Biochemist: What surface of the target does this nanobody cover?

Structural biologist: The target is an HxlR-family transcriptional regulator from Chitinophaga, possibly just one domain of it. The nanobody covers parts of two helices and the neighbouring strands and loops. All structures and binding outcomes here are computed, not measured.

Biochemist: Here are the sequences, numbered sequentially rather than by an antibody scheme.

Target: MKGLMSDKAAVAEVNTGEKCSYENSQDAVRSIRDAFDAIQGRWTLPILISLAYEPKRFMQLSRDIPGISDKILSRELKQMEMNQLLCRTSSEEFSSVVEYALTQHGRSVEKLMKELKTWGDTHRKQILGR

Starting nanobody: DVQLVESGGGLVQPGGSLRLSCAYSGSFVYLVALDWYRQAPGKERELVAGIRVEGLFDADSTNYADSVKGRFTISRDSAKNTVYLQMNSLKPEDTAVYYCNAGLWAGSRKYNYWGQGTQVTVSS

Backbone model:
Amino acid sequence: MKGLMSDKAAVAEVNTGEKCSYENSQDAVRSIRDAFDAIQGRWTLPILISLAYEPKRFMQLSRDIPGISDKILSRELKQMEMNQLLCRTSSEEFSSVVEYALTQHGRSVEKLMKELKTWGDTHRKQILGR
Amino acid sequence: DVQLVESGGGLVQPGGSLRLSCAYSGSFVYLVALDWYRQAPGKERELVAGIRVEGLFDADSTNYADSVKGRFTISRDSAKNTVYLQMNSLKPEDTAVYYCNAGLWAGSRKYNYWGQGTQVTVSS
Repeated sequence: MKGLMSDKAAVAEVNTGEKCSYENSQDAVRSIRDAFDAIQGRWTLPILISLAYEPKRFMQLSRDIPGISDKILSRELKQMEMNQLLCRTSSEEFSSVVEYALTQHGRSVEKLMKELKTWGDTHRKQILGR
Repeated sequence: DVQLVESGGGLVQPGGSLRLSCAYSGSFVYLVALDWYRQAPGKERELVAGIRVEGLFDADSTNYADSVKGRFTISRDSAKNTVYLQMNSLKPEDTAVYYCNAGLWAGSRKYNYWGQGTQVTVSS
């Protein structure tokens, strides 16, 4: 952003000044922290990645994620459901079978994960040269 | 049951642009592939562009009919369950009803679904 402003910089300078710019920065820190709080758990990203491909039953998730115990998986799924990242559903073919699937909100994390992967790859090259 | 809704059609002058959307919804909505077709009056339905989901961290595979290469771009936004067809440099011969056909997971099986179509008219 430049000429017309650099986007926010120019606008922030002329509008409500330092106060608006400072408050926007504090709002951004809170928002970023909230995002990390929602996805930073040891198992949250592995579960999201597994469910990004297809809806799955509990035992399929358990097999997809090495090292997770059933007790931990159950707890993590409950937490993620509370954060509205996934839901339990019944198959139309077999109403007694429970599957887990990403909600629209959960699917929205995909873009974030792709950006984090890209940045992480770049960061690793910068630090380790590979 | 799954629903597919096309939108974004309309009347546009030659050289103009339109962006079509195909939104999919249902109890479980996992895109496998989506194709855009078009059908002009009195002609057979023809494939325009397609997108296939390869994997979460892989680029999607895309394909285009020769007649639209370089002018049309297919893309998707999984958070909105929507596939887009960006149509630039439109020509009168692009006039048609545009349909999307989506391959989606529905529970443990994959099915193909058709939208009802959206009209695109390119005329001076």

Where do they meet?

Structural biologist: In the binder's CDR1, Tyr30 hydrogen-bonds to the target backbone at Leu51 and Leu102. In CDR2, Leu56 and Phe57 lie against target Ile49 and Met113. In CDR3, Trp105 rests on target Glu54 and Pro55.

Biochemist: With Y30E/F57I, is predicted binding tightened or loosened?

Structural biologist: Loosened, by the look of it. No reliable pose emerges, so I can only infer that losing two well-packed aromatic rings is costly. We keep the starting design.

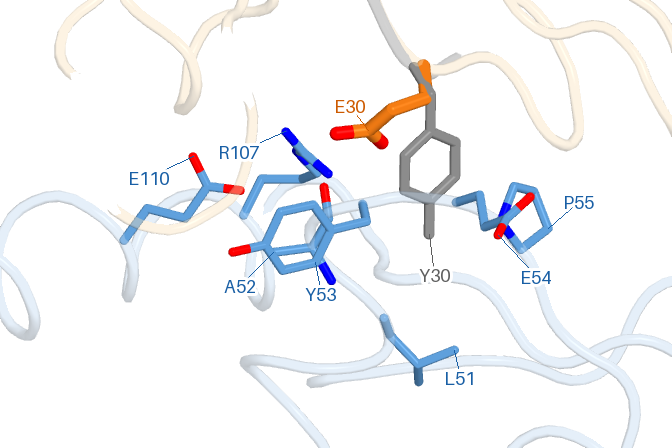
Y30E, overlaid on the earlier pose near target Leu51, Tyr53 and Glu54, with old side chains gray, new ones orange and target residues blue. These views use one predicted model apiece and draw its polar contacts as dashes; some don't hold up in repeat predictions, and the text doesn't count them.

Biochemist: Is F28I/F57Y/G107F expected to increase affinity?

Structural biologist: No; a decrease is expected. Binder Phe28 gives up its ring against target Thr89 and Ala101, position 57 gains a hydroxyl by a greasy patch, and CDR3 gains bulk. With the pose uncertain, I can't separate these.

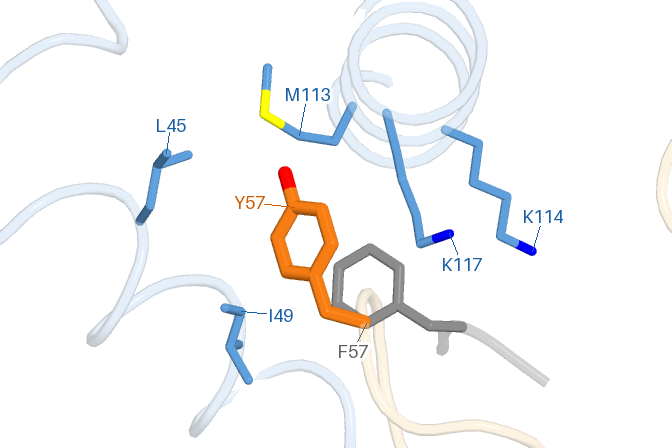
F57Y beside target Ile49, Met113, Lys114 and Lys117.

Biochemist: Tell me what Y30K/F57I/G107Y does to affinity.

Structural biologist: Lowers it, in the prediction. Again the binder finds no convincing placement. A flexible, charged lysine probably fills the site of its Tyr30 poorly, though the other mutations may contribute.

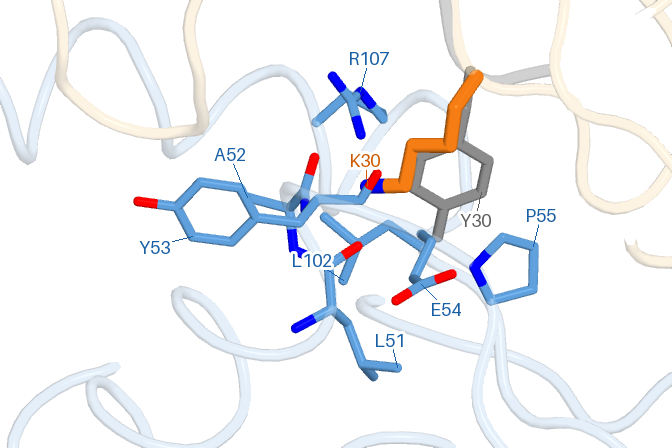
Y30K, overlaid on the earlier pose near target Leu51, Leu102 and Arg107.

Biochemist: How's binding affected by F28I/Y30R/L56M?

Structural biologist: Negatively, as modelled, and the pose is unresolved. Binder Phe57 is intact this time, which adds suspicion to losing Tyr30. An arginine there could also repel target Arg107.

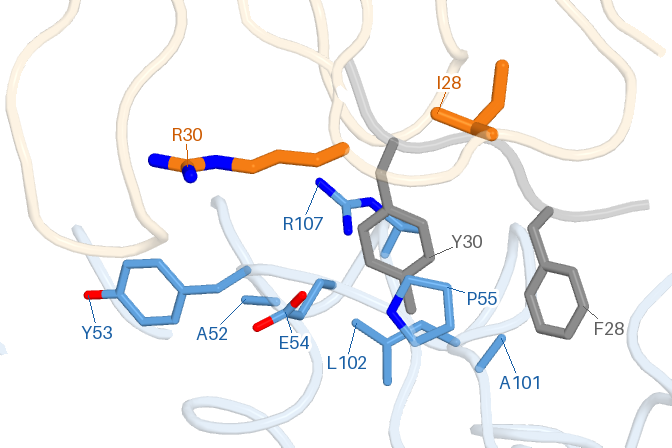
Y30R and F28I, overlaid on the earlier pose near target Ala101, Leu102 and Arg107.

Biochemist: Is E54Q/G55A/F57W/Y111R expected to keep, gain or lose binding?

Structural biologist: Likely to gain a great deal. Binder Arg111 in CDR3 forms a salt bridge with target Glu92, where tyrosine had no steady partner. In CDR2, Ala55 packs against target Ala52 and Tyr53, Trp57 covers the same residues as phenylalanine, and Gln54 sheds a negative charge near target Glu110.

Binder Val29 also settles against target Leu102, Thr103 and Gln104, while framework Ser78 loses its hydrogen bond to target Glu110. No mutation earns the credit alone, but all four enter the best design so far.

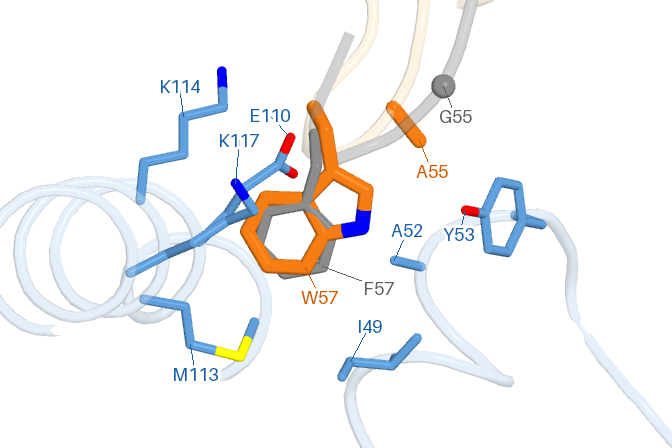
F57W and G55A with target Ile49, Ala52, Tyr53 and Met113.

Biochemist: With V32L/W105Y/R109E, does modelled binding tighten or loosen?

Structural biologist: It tightens. Binder Tyr105 preserves the packing on target Glu54 and Pro55 and adds a hydrogen bond to that glutamate. Unlike the arginine, binder Glu109 engages the target, touching Ser91 and hydrogen-bonding to the backbone of Glu92 and Glu93, despite the nearby like charge.

Binder Ser108 gains a hydrogen bond to target Glu99, while Leu32 stays off the interface. This becomes the best design so far, and we build on it.

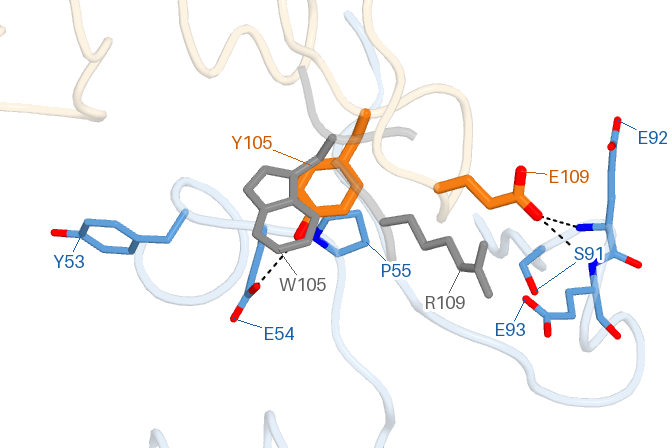
W105Y and R109E with target Glu54, Pro55, Ser91, Glu92 and Glu93.

Biochemist: Should S27D/A55S/L56N/Y105R increase affinity?

Structural biologist: No; a large decrease is expected. Binder Asn56 hydrogen-bonds to target Glu110 but abandons leucine's packing on Ile49, Ala52 and Tyr53, probably a poor trade. Binder Arg105 loses the bond to target Glu54, and Tyr30 loses some packing. Binder positions 27 and 55 keep their contacts.

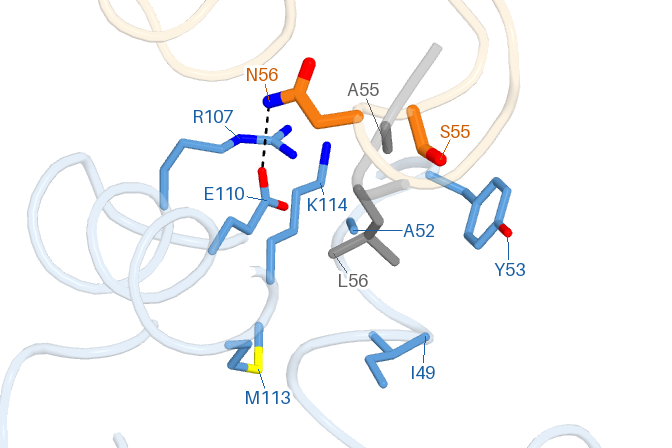
L56N and A55S with target Ile49, Ala52, Tyr53 and Glu110.

Biochemist: What does Y30Q/L56H/Y105R/G107V do to affinity?

Structural biologist: Lowers it sharply, by prediction. There is no trustworthy pose to inspect, but three well-packed binder side chains become more polar at once, which plausibly removes much of the hydrophobic contact.

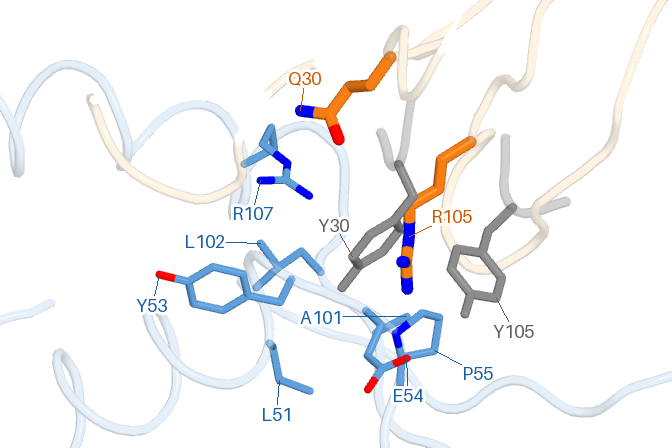
Y30Q and Y105R, overlaid on the earlier pose near target Leu51, Glu54 and Pro55.

Biochemist: How's binding affected by W57F/D58G/Y105W?

Structural biologist: Very negatively, in the model. Binder Phe57 touches target Met113, Lys114 and Lys117 but leaves Ile49. Binder Trp105 packs without tyrosine's hydrogen bond to target Glu54. Gly58 gives up a faint contact with target Tyr53 and may make CDR2 floppier.

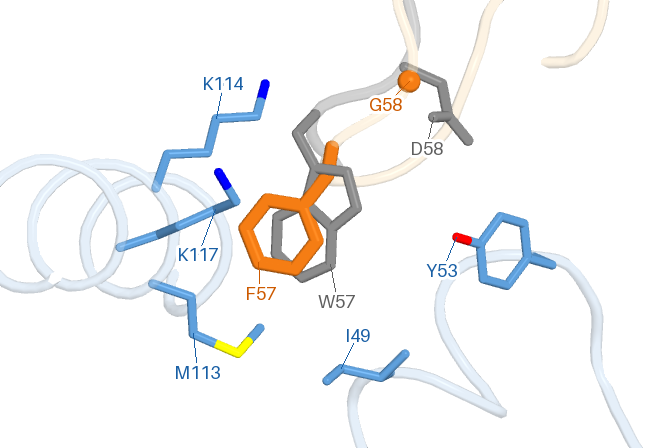
W57F and D58G with target Ile49, Tyr53, Met113 and Lys117.

Biochemist: Would V29I/E109R/R111E keep, gain or lose binding?

Structural biologist: It is likely to lose binding. Binder Ile29 makes the same contacts as valine, so I suspect the charge swap. Binder Glu111 cannot pair with target Glu92, and Arg109 only grazes that residue, losing the backbone hydrogen bonds. Where each charge sits seems to matter.

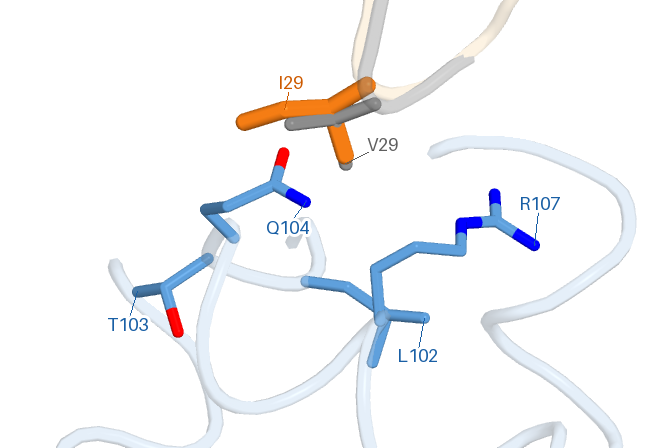
V29I with target Leu102, Thr103, Gln104 and Arg107.

Biochemist: With G107N/R111K, is predicted binding tightened or loosened?

Structural biologist: Loosened, it seems. Binder Lys111 keeps the charge but not the salt bridge to target Glu92, perhaps lacking arginine's reach. Binder Asn107 finds no steady partner, and Tyr105 and Ser108 lose their hydrogen bonds, although Asp58 gains one to target Tyr53.

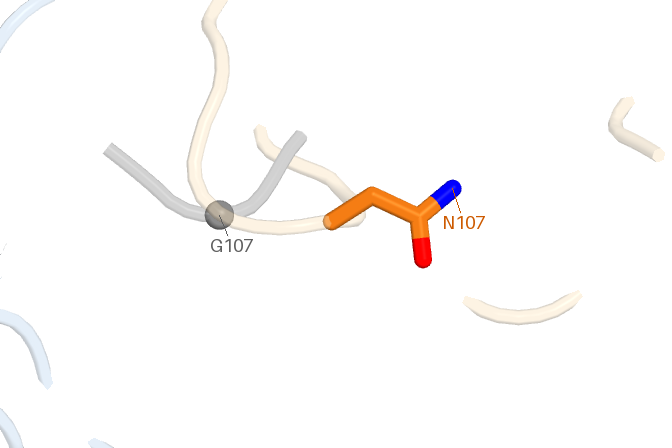
G107N, with the old binder overlaid on the new pose and no target residue close enough to draw.

Biochemist: Is A55P/L56F/W57F expected to increase affinity?

Structural biologist: No; a large decrease is expected. Binder Pro55 packs as alanine does. Binder Phe56 reaches further, to target Leu45, Leu48 and Met113, but leaves Tyr53, while Phe57 again leaves target Ile49. The contacts alone don't explain so large a drop.

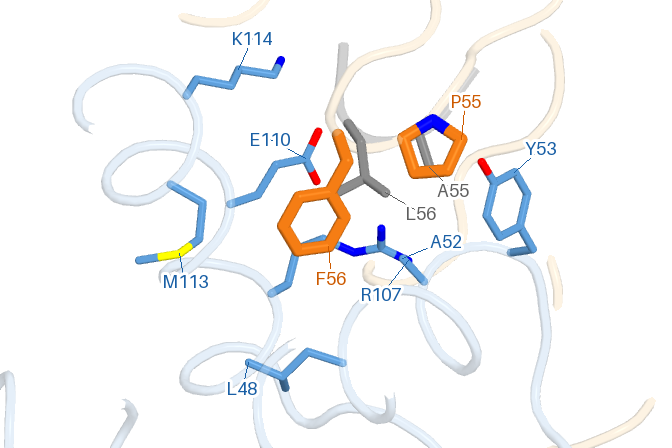
L56F and A55P with target Leu48, Ala52, Tyr53 and Met113.

Biochemist: Tell me what V29G/G107V does to affinity.

Structural biologist: Lowers it greatly, as computed. Binder Gly29 loses valine's packing on target Leu102 through Gln104 and its backbone hydrogen bond to Arg107. Binder Val107 gains contact with target Thr89 and Ser90, but Tyr105 loses its hydrogen bond. Either loop could be responsible.

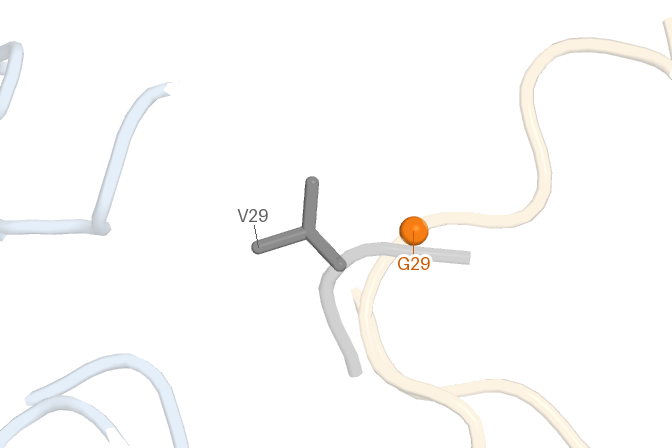
V29G, with the old binder overlaid on the new pose and no target residue near enough to show.

Biochemist: How's binding affected by A55P/L56F/Y105W?

Structural biologist: Negatively, the prediction says. Binder Pro55 keeps its packing, Phe56 again trades target Tyr53 for new neighbours, and Trp105 lacks the bond to target Glu54. The drop is smaller than with A55P/L56F/W57F, hinting that tryptophan at binder position 57 is worth keeping.

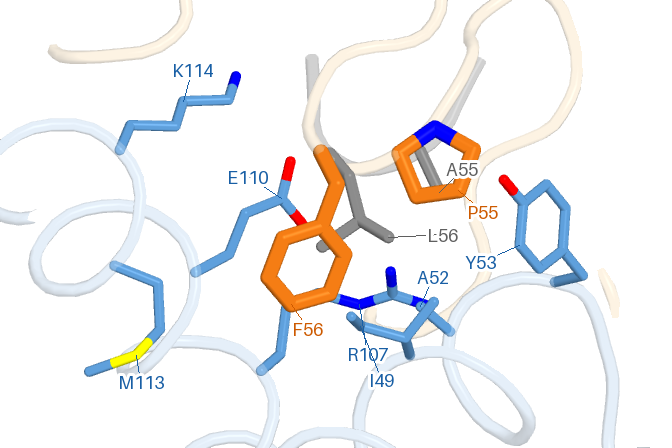
L56F and A55P with target Ile49, Ala52, Tyr53 and Glu110.

Biochemist: Is V29I/Y105W/E109R/R111Y expected to keep, gain or lose binding?

Structural biologist: Likely to lose it. Binder Tyr111 offers target Glu92 a hydrogen bond in place of the salt bridge, probably a weaker link. Binder Arg109 and Trp105 forfeit their predecessors' hydrogen bonds, while Ile29 again matches valine's contacts.

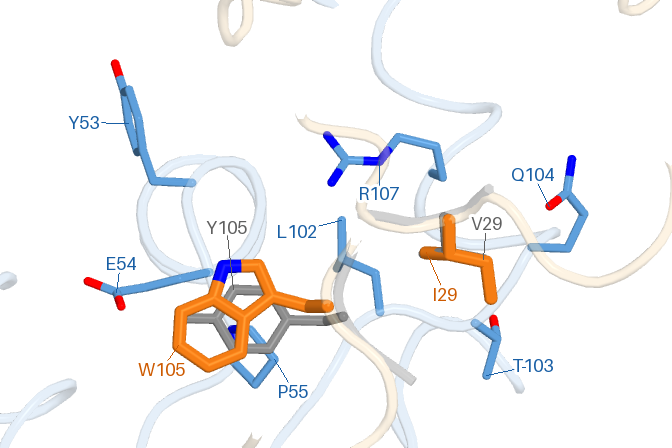
V29I and Y105W with target Glu54, Pro55, Leu102 and Gln104.

Biochemist: With F28I/A55P, is predicted binding tightened or loosened?

Structural biologist: Tightened, by the look of it, so both mutations stay. Binder Ile28 just brushes target Gln104, where phenylalanine no longer had steady contacts. Binder Pro55 still packs on target Ala52 and Tyr53, and Asp58 gains a hydrogen bond to that tyrosine.

Proline may stiffen CDR2 helpfully, though this candidate doesn't isolate it. Both mutations also appear in earlier losing candidates, so their companions evidently matter.

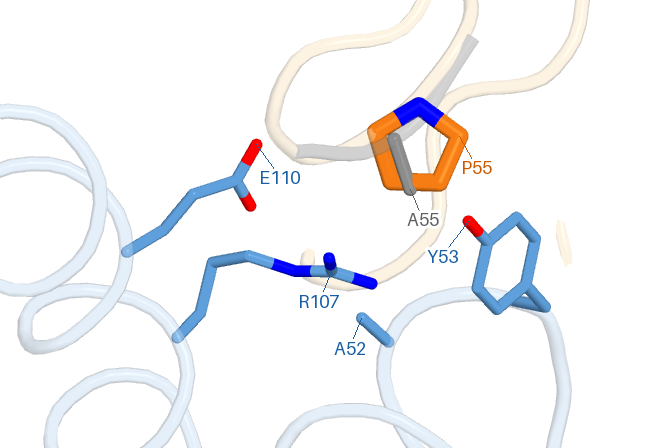
A55P with target Ala52, Tyr53, Arg107 and Glu110.

Biochemist: Which design is best overall?

Structural biologist: That last candidate, with a confidently modelled interface and far better predicted binding than the start. It carries F28I/V32L/E54Q/G55P/F57W/W105Y/R109E/Y111R.

Final nanobody: DVQLVESGGGLVQPGGSLRLSCAYSGSIVYLLALDWYRQAPGKERELVAGIRVQPLWDADSTNYADSVKGRFTISRDSAKNTVYLQMNSLKPEDTAVYYCNAGLYAGSEKRNYWGQGTQVTVSS

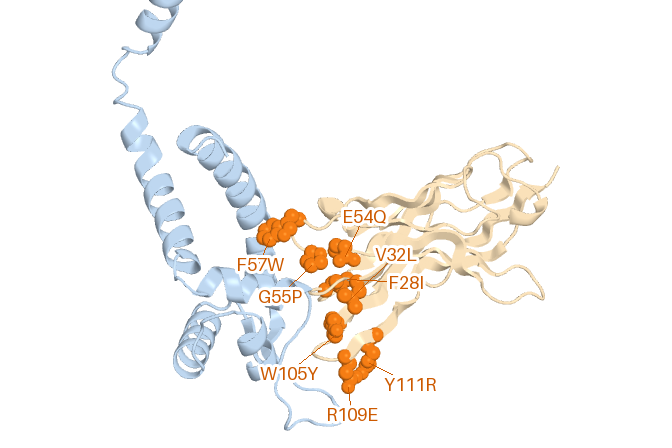
The whole final complex, with the target pale blue, the binder pale orange and side chains that differ from the start as orange spheres.

Biochemist: So what does this target want from a binder?

Structural biologist: With the caveat that mutations always come in groups, the predictions favor nonpolar packing by CDR1 and CDR2, and well-placed polar groups in CDR3.

In CDR1, they favor valine at 29 against target Leu102 through Gln104, and tyrosine at 30, whose ring packs while it hydrogen-bonds to the target backbone. In CDR2, they favor compact proline at 55, leucine at 56 and tryptophan at 57 over target Ile49, Ala52 and Tyr53, with Asp58 bonding to that tyrosine.

In CDR3, they favor Tyr105 for target Glu54, Ser108 for target Glu99, Glu109 for the backbone of target Glu92, and Arg111 for its carboxylate.

They argue against replacing binder Tyr30 with charged or polar chains, shrinking Val29, enlarging Gly107, making Leu56 polar or aromatic, and giving up the hydrogen bond at 105 or the salt bridge at 111. Touching more target residues is not, by itself, enough to improve predicted binding.